# A minibinder at a mixed strand and helix site of ribulokinase

The target is ribulokinase from *Lentilactobacillus*, an enzyme that phosphorylates ribulose; the sequence used may be only one domain of it. The site poses three chemical problems at once. A strand offers backbone groups that want hydrogen-bonding partners, a neighbouring helix presents a greasy surface that includes tryptophan, and a short loop between them carries two adjacent lysines. A binder has to pair with the first, cover the second and answer the charge of the third.

Structures and outcomes alike are computed, not measured: each statement about binding rests on a model's scoring of a predicted interface.

Target sequence: MDESRVRDEIVSGNISLGIELGSTQIKEVLVTSDFQTIASGDYLWENELDNGIWTYPIEKIWDGIQTSYATLALEVHDKYGVDLKKIGSIGECHDARLHGL

Starting binder sequence: NFFFEFDVDSDEVTEEDIERGRALVREVRRRARENVEDPEERRRILRMVDEAERIVEEGEAPLFIPAIALLILIADLV

Co-folded model of the target and the binder:
Amino acid sequence: MDESRVRDEIVSGNISLGIELGSTQIKEVLVTSDFQTIASGDYLWENELDNGIWTYPIEKIWDGIQTSYATLALEVHDKYGVDLKKIGSIGECHDARLHGL
Amino acid sequence: NFFFEFDVDSDEVTEEDIERGRALVREVRRRARENVEDPEERRRILRMVDEAERIVEEGEAPLFIPAIALLILIADLV
Repeated sequence: MDESRVRDEIVSGNISLGIELGSTQIKEVLVTSDFQTIASGDYLWENELDNGIWTYPIEKIWDGIQTSYATLALEVHDKYGVDLKKIGSIGECHDARLHGL
Repeated sequence: NFFFEFDVDSDEVTEEDIERGRALVREVRRRARENVEDPEERRRILRMVDEAERIVEEGEAPLFIPAIALLILIADLV
């Protein structure tokens, strides 16, 4: 998909936000209707998670989601010249197949 | 991969959007109470749900999408 069509999908909100929670990071990706990853953000834990997400301070998990989303939004602005305002779906993803389409 | 249809415009969070978020809060809280056996783990999860609920109820525009994302993440883990 070329840059102009990607911009149109962003403006119309025909995009999906994917979230992946790993042992050392949160990652978010923005995906087009044909499953191309067009922007991403991440948040790396300063320390290794102890017993996974449920033992980490909630403030850090929340900060991670916000930081990852903000990074993704900045990439959208920088690469496509539009601001991320609308999304059509939100889900959990965590494989290279989605990323590597 | 699990994607939920949740179309939202962060510049115009509507009462319908808030009600959809509220419904998601209720479902996630229900799952946590029913499926998480360990009391300490359950309490931590419910605290995350409570934080997301606060943002959803306030319709706090810059945080609304991240709050829904948190709820969906929790829903898939419990």

In the starting model, the binder's N-terminal segment runs along the target strand, with backbone hydrogen bonds from F4 to I90 and from F6 to G88. Helix 2 of the binder covers W54, I58 and W62 through I45, M48 and I55. Helix 3 lies over I19, L21, I65 and I90. Near the target's K85 and K86 sit the binder's acidic D9 and D11. This design is the first baseline.

## I55F/A67Y/L70V

Three helix positions change together. I55 rests against the target's W62, A67 only grazes that same tryptophan, and L70 touches W62 and I65. Predicted affinity stays about where it was, so the baseline is kept. In the new model Y67 reaches W62 and V70 holds both of its old contacts, but F55 has no steady partner. Gains and losses around one aromatic residue may simply cancel, though the variant cannot separate them.

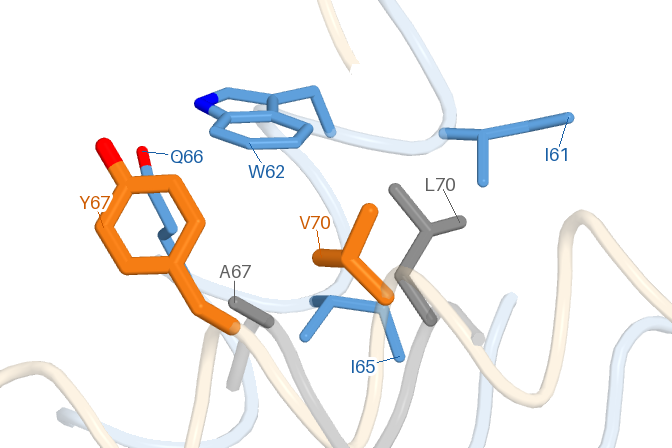
Close-up of L70V and A67Y near target residues I61, W62, I65 and Q66, with the old side chains gray, the new ones orange and the target blue. The close-ups each come from a single predicted structure, whose polar contacts are dashed; only those that persist from model to model count as bonds in the text.

## A61F

A61 sits in the loop before helix 3 and has no steady contact with the target. The change replaces its methyl group with a phenyl ring. Predicted affinity increases, and A61F is carried forward into the baseline. F61 makes only light contact with K85, while F6 gains contact with I87 and G88 and two backbone hydrogen bonds, from D7 and V8, disappear. A larger hydrophobic surface beside the lysine's long side chain may help, but the contacts explain the gain only in part.

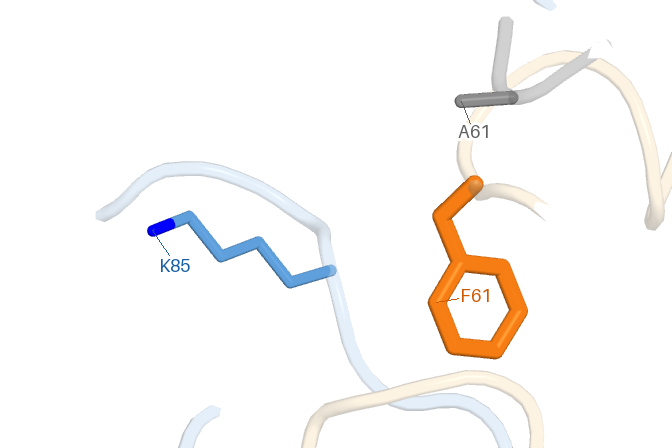
Close-up of A61F beside target residue K85.

## V8A

V8 lies in the N-terminal loop, where its backbone hydrogen-bonds to K86 of the target. The change trims the side chain to a methyl group. Predicted affinity increases again, and V8A joins A61F in the baseline. A8 itself has no steady contact, yet its neighbours take over: the backbones of D7 and E12 now hydrogen-bond to K86, and F6 touches that lysine too. A smaller side chain probably lets the loop settle differently against the target.

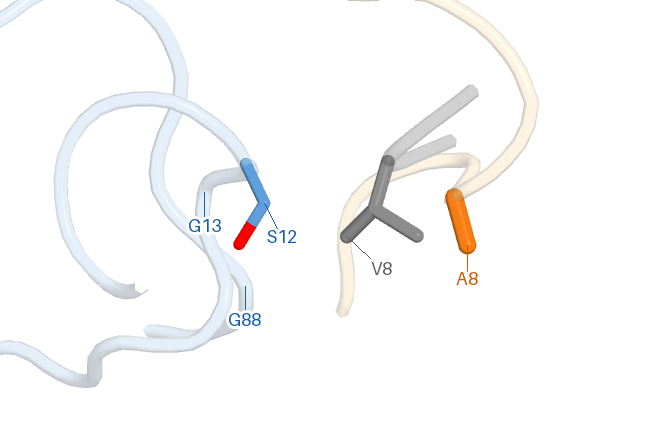
Close-up of V8A near target residues S12, G13 and G88.

## E41D/L77S/V78A

This variant shortens an acid on helix 2 and trims two hydrophobic residues at the C-terminus. E41 and V78 both lie against W54, and L77 touches L21, I53 and W54. Predicted affinity increases, and all three changes enter the baseline. S77 gives up L21 but keeps I53 and W54, and its backbone gains a hydrogen bond to W54. A78 stays on the tryptophan, D41 has little contact left, and V36 and I74 pick up W54 and I53. Less bulk around W54 may allow a better fit, but the credit cannot be assigned to any one change.

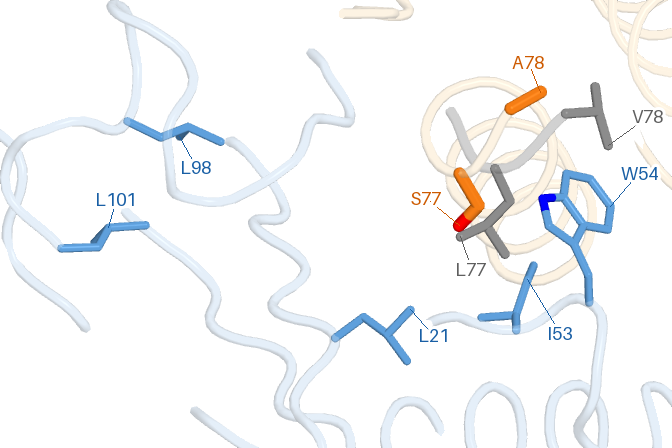
Close-up of L77S and V78A near target residues L21, I53, W54, L98 and L101.

## D17W/I55M/D76Y

D17, on helix 1, forms a salt bridge with K86. I55 rests on W62, and D76 lies against E92, a residue of like charge. The variant replaces both acids with aromatics and the isoleucine with methionine. Predicted affinity decreases sharply, so none of the three is kept. M55 still covers W62 and Y76 still touches E92, but W17 leans on I87 instead of pairing with K86, and the hydrogen bonds from D7 and E12 to K86 are gone. Losing a negative charge beside a lysine is a likely contributor, though the three changes are not tested apart.

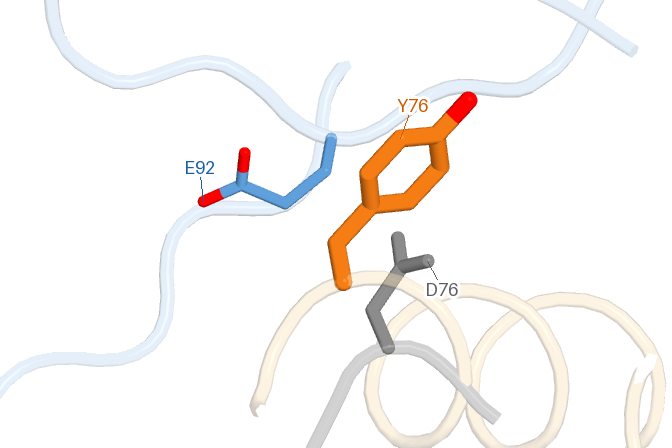
Close-up of D76Y near target residue E92.

## F4W

F4 pairs with I90 through its backbone, in the stretch that runs along the target strand. The change enlarges the aromatic side chain. Predicted affinity decreases, and F4 stays in the baseline. W4 keeps the backbone pairing and even adds side-chain contact with I90. The nearby loop rearranges, however: F6, D7 and E12 lose K86, while A8 and D11 gain it. The bulkier ring perhaps disturbs a loop that was already well placed.

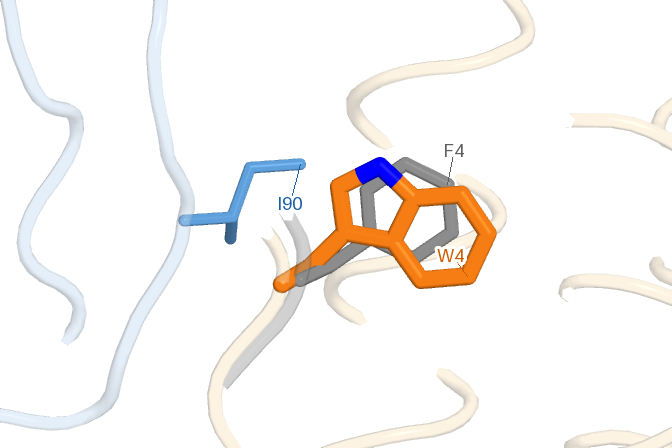
Close-up of F4W at target residue I90.

## L73I

L73 sits midway along helix 3, against I19, I65 and E92. Isoleucine has the same size and greasiness but a different branching. Predicted affinity holds level, and the baseline is left alone. I73 touches I19 and L21 instead, so one set of hydrophobic contacts is exchanged for another, which fits the flat result.

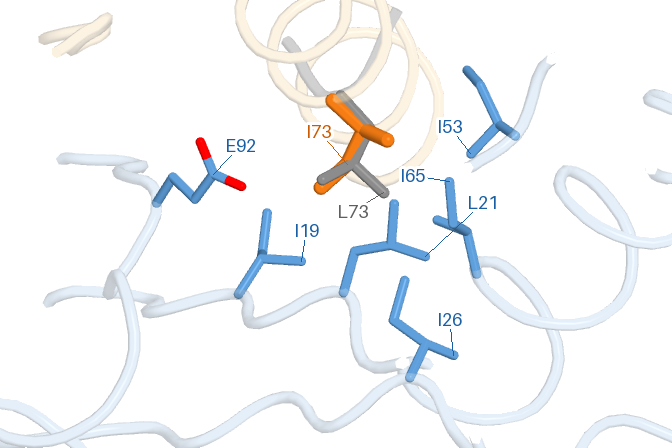
Close-up of L73I among target residues I19, L21, I26, I53, I65 and E92.

## I45L

On helix 2, I45 covers W54 and I58. Leucine again swaps one branched hydrophobic side chain for another of equal size. There is no real shift in predicted affinity, and I45 remains. L45 touches the same two residues. I74 loses its contact with I53, apparently at little cost here. With size and greasiness preserved, a neutral outcome is reasonable.

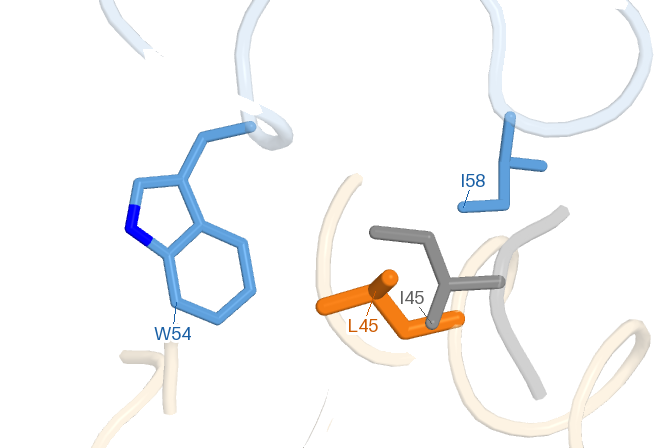
Close-up of I45L at target residues W54 and I58.

## S10F

S10 is a loop residue whose backbone hydrogen-bonds to K86. The change puts a phenyl ring where there was a small polar side chain. Predicted affinity falls heavily, and the baseline keeps its serine. This happens although F10 gains contact with K85, K86 and I87 and pairs with K85 through its backbone. The hydrogen bond from E12 to K86 is lost, but the contacts as a whole do not account for so large a drop.

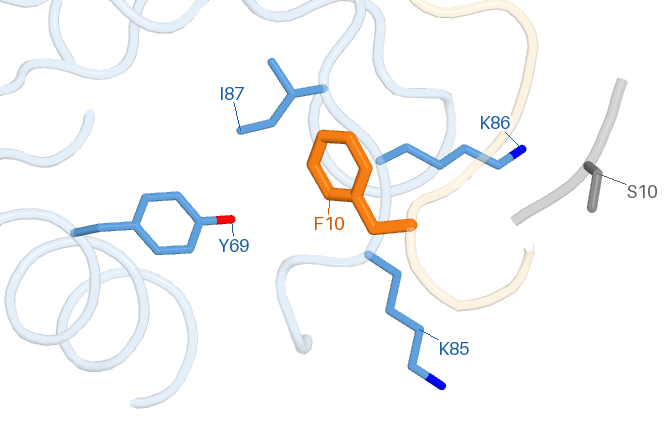
Close-up of S10F near target residues Y69, K85, K86 and I87, with the old binder laid onto the new pose.

## I74V

I74, near the end of helix 3, reaches both I53 and I58. Valine is shorter by a single carbon. Even so, predicted affinity decreases by a large margin, and I74 is retained. V74 still meets I53 but no longer touches I58. The smaller side chain likely leaves part of this greasy patch uncovered, although one lost contact seems too little to explain the full size of the effect.

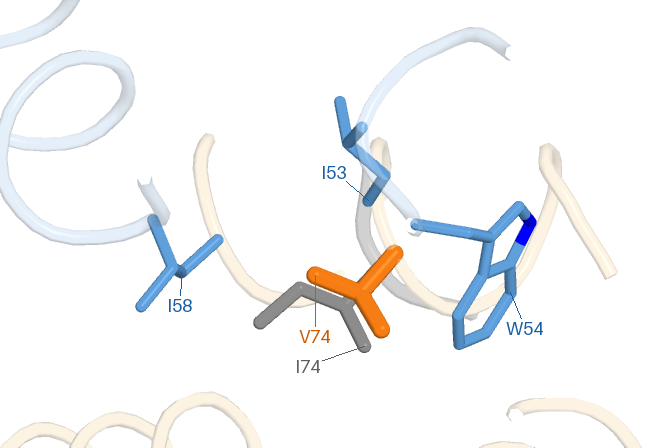
Close-up of I74V near target residues I53, W54 and I58.

## E12R/I68V/L73W

E12 forms a salt bridge with K85, and its backbone hydrogen-bonds to K86. I68 lies on I90, and L73 touches I19, I65 and E92. The variant reverses the charge at 12, trims 68 and places a large aromatic at 73. Predicted affinity drops far below the baseline, which therefore does not change. R12 has no steady contact, V68 stays on I90, and W73 moves to L21, I53 and W54, while V36 loses W54 and I74 loses I53. A positive charge facing two lysines is an obvious suspect, but the changes arrive together and the blame cannot be divided.

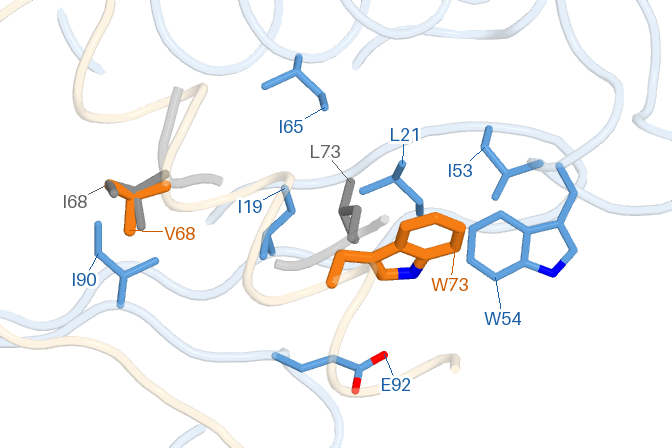
Close-up of L73W and I68V near target residues I19, L21, I53, W54, I65, I90 and E92.

## S77V

S77, brought in earlier alongside two other changes, touches I53 and W54 and hydrogen-bonds to W54 through its backbone. Valine removes the hydroxyl and adds hydrophobic surface. Predicted affinity is essentially unchanged, and serine stays. V77 keeps every one of those contacts, including the backbone hydrogen bond. The serine hydroxyl therefore seems dispensable.

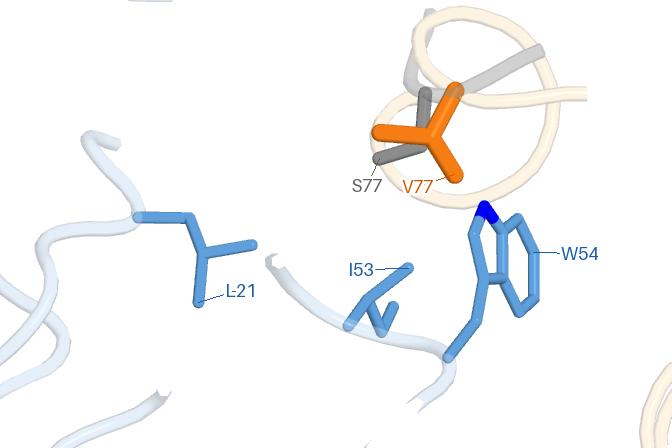
Close-up of S77V near target residues L21, I53 and W54.

## I72F

I72 faces the target strand from helix 3, resting on I90. The change substitutes a larger, flat ring. Predicted affinity decreases strongly, leaving I72 in place. F72 still touches I90, and D11 gains a salt bridge with K85, but D17 loses its salt bridge with K86, E12 its hydrogen bond to the same lysine, and F6 its contact with I87. The added bulk may push the binder out of its earlier position.

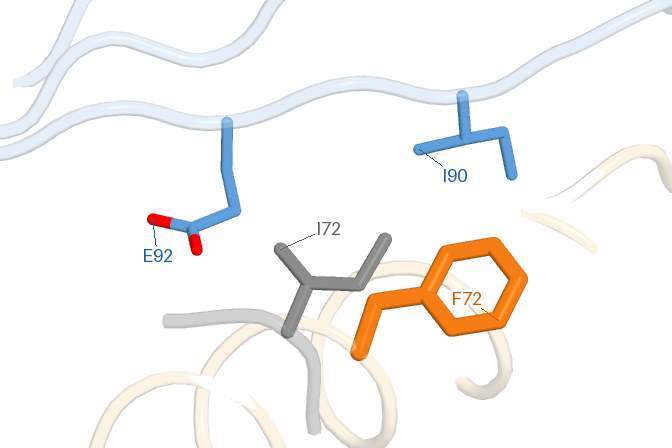
Close-up of I72F near target residues I90 and E92.

## D7W

D7 lies in the strand-pairing segment, and its backbone hydrogen-bonds to K86. The change trades a small acid for the largest aromatic. The result is a steep fall in predicted affinity, and D7 is kept. W7 rests on K86, but F6 loses both K86 and I87, and F3 loses S89. Bulk and the missing negative charge could each contribute; this variant does not tell them apart.

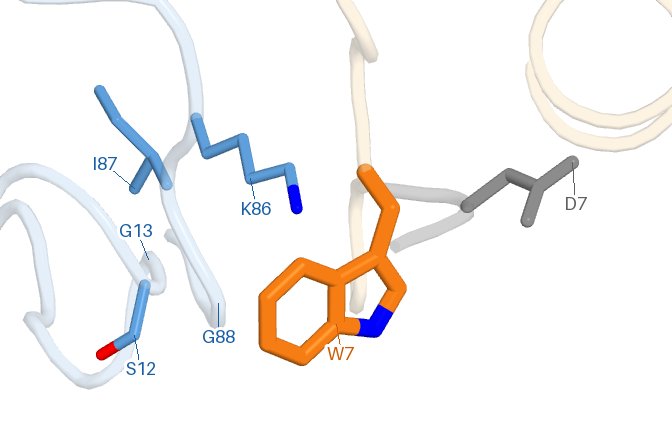
Close-up of D7W near target residues S12, G13, K86, I87 and G88, with the old binder laid onto the new pose.

## A69Q

A69 is a small residue on helix 3 that sits on I19. Glutamine is longer and polar. Predicted affinity decreases, so the alanine remains. Q69 actually touches more of the target, meeting L17, I19 and I65 and hydrogen-bonding to E28. Its polar group must lie among hydrophobic neighbours, however, and its extra length may also fit poorly.

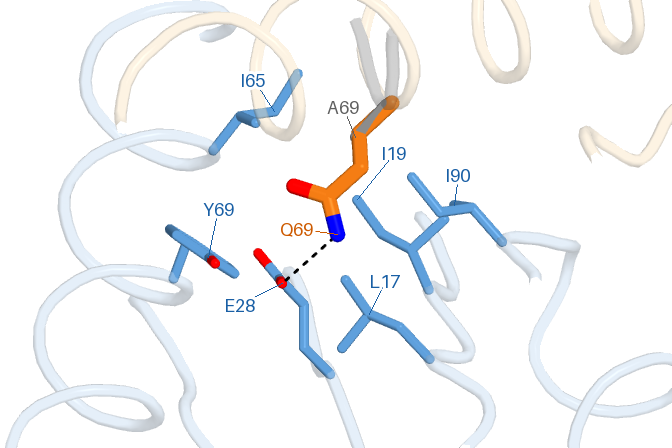
Close-up of A69Q near target residues L17, I19, E28, I65, Y69 and I90.

## A69L

The same alanine, still resting on I19, is now exchanged for a large hydrophobic side chain. Predicted affinity decreases sharply, and A69 stays. L69 finds no steady contact at all, and F61 and I74 lose K86 and I53. Since a greasy replacement fares no better than a polar one, size is the likelier problem at this position.

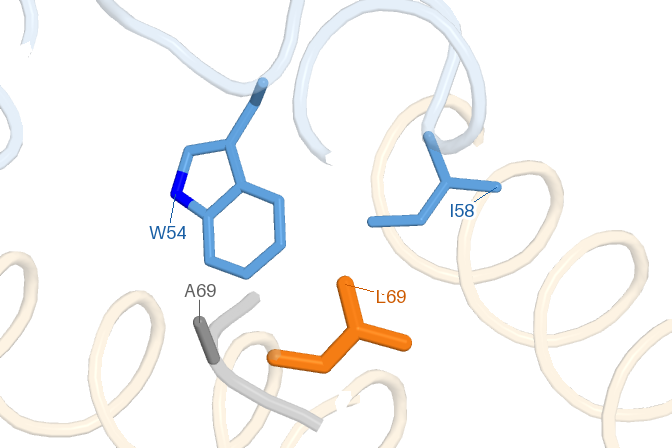
Close-up of A69L near target residues W54 and I58, with the old binder laid onto the new pose.

## The final design and what this target wants

The best design is the baseline that carries A61F, V8A, E41D, L77S and V78A. Its predicted affinity is far higher than that of the starting binder, and its modelled interface is confident.

Final binder sequence: NFFFEFDADSDEVTEEDIERGRALVREVRRRARENVEDPEDRRRILRMVDEAERIVEEGEFPLFIPAIALLILIADSA

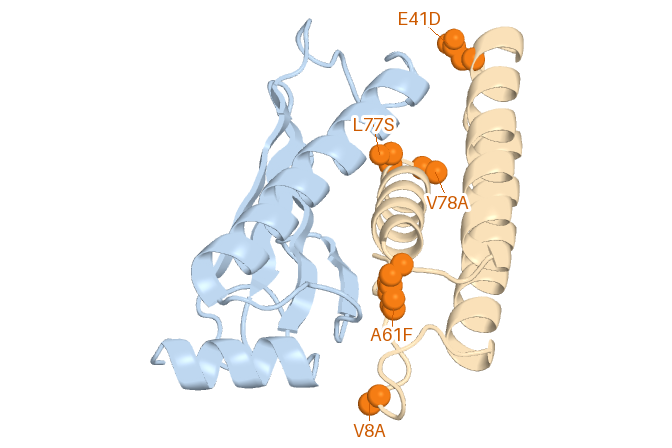
The whole final complex, with the target pale blue, the binder pale orange and the side chains that differ from the start shown as orange spheres.

The predictions favor a binder that treats the three parts of this site differently. Along the target strand, F4 and F6 pair with I90 and G88 through their backbones, and the loop that follows does best with modest side chains. Alanine at 8 helps, while tryptophan at 4 or 7 and phenylalanine at 10 all lower predicted affinity, even where they add contacts.

Around K85 and K86, acids are the natural partners. E12 and D17 form salt bridges there, and the variants that replace them do badly, though always in company with other changes. An aromatic at 61 is the one large addition that helps in this region.

Over the greasy surface, shape matters as much as hydrophobicity. I72 and I74 should stay isoleucine, since neither a larger ring at 72 nor a slightly shorter chain at 74 is tolerated. Positions 45 and 73 accept an exchange between leucine and isoleucine. Position 69 wants to stay small. At the C-terminal end, beside I53 and W54, residue 77 can be serine or valine, and the trimmed trio of D41, S77 and A78 is favored as a set, with no single member proven responsible.

What to avoid, then, is bulk added for its own sake: on this target, more contact often comes with weaker predicted binding.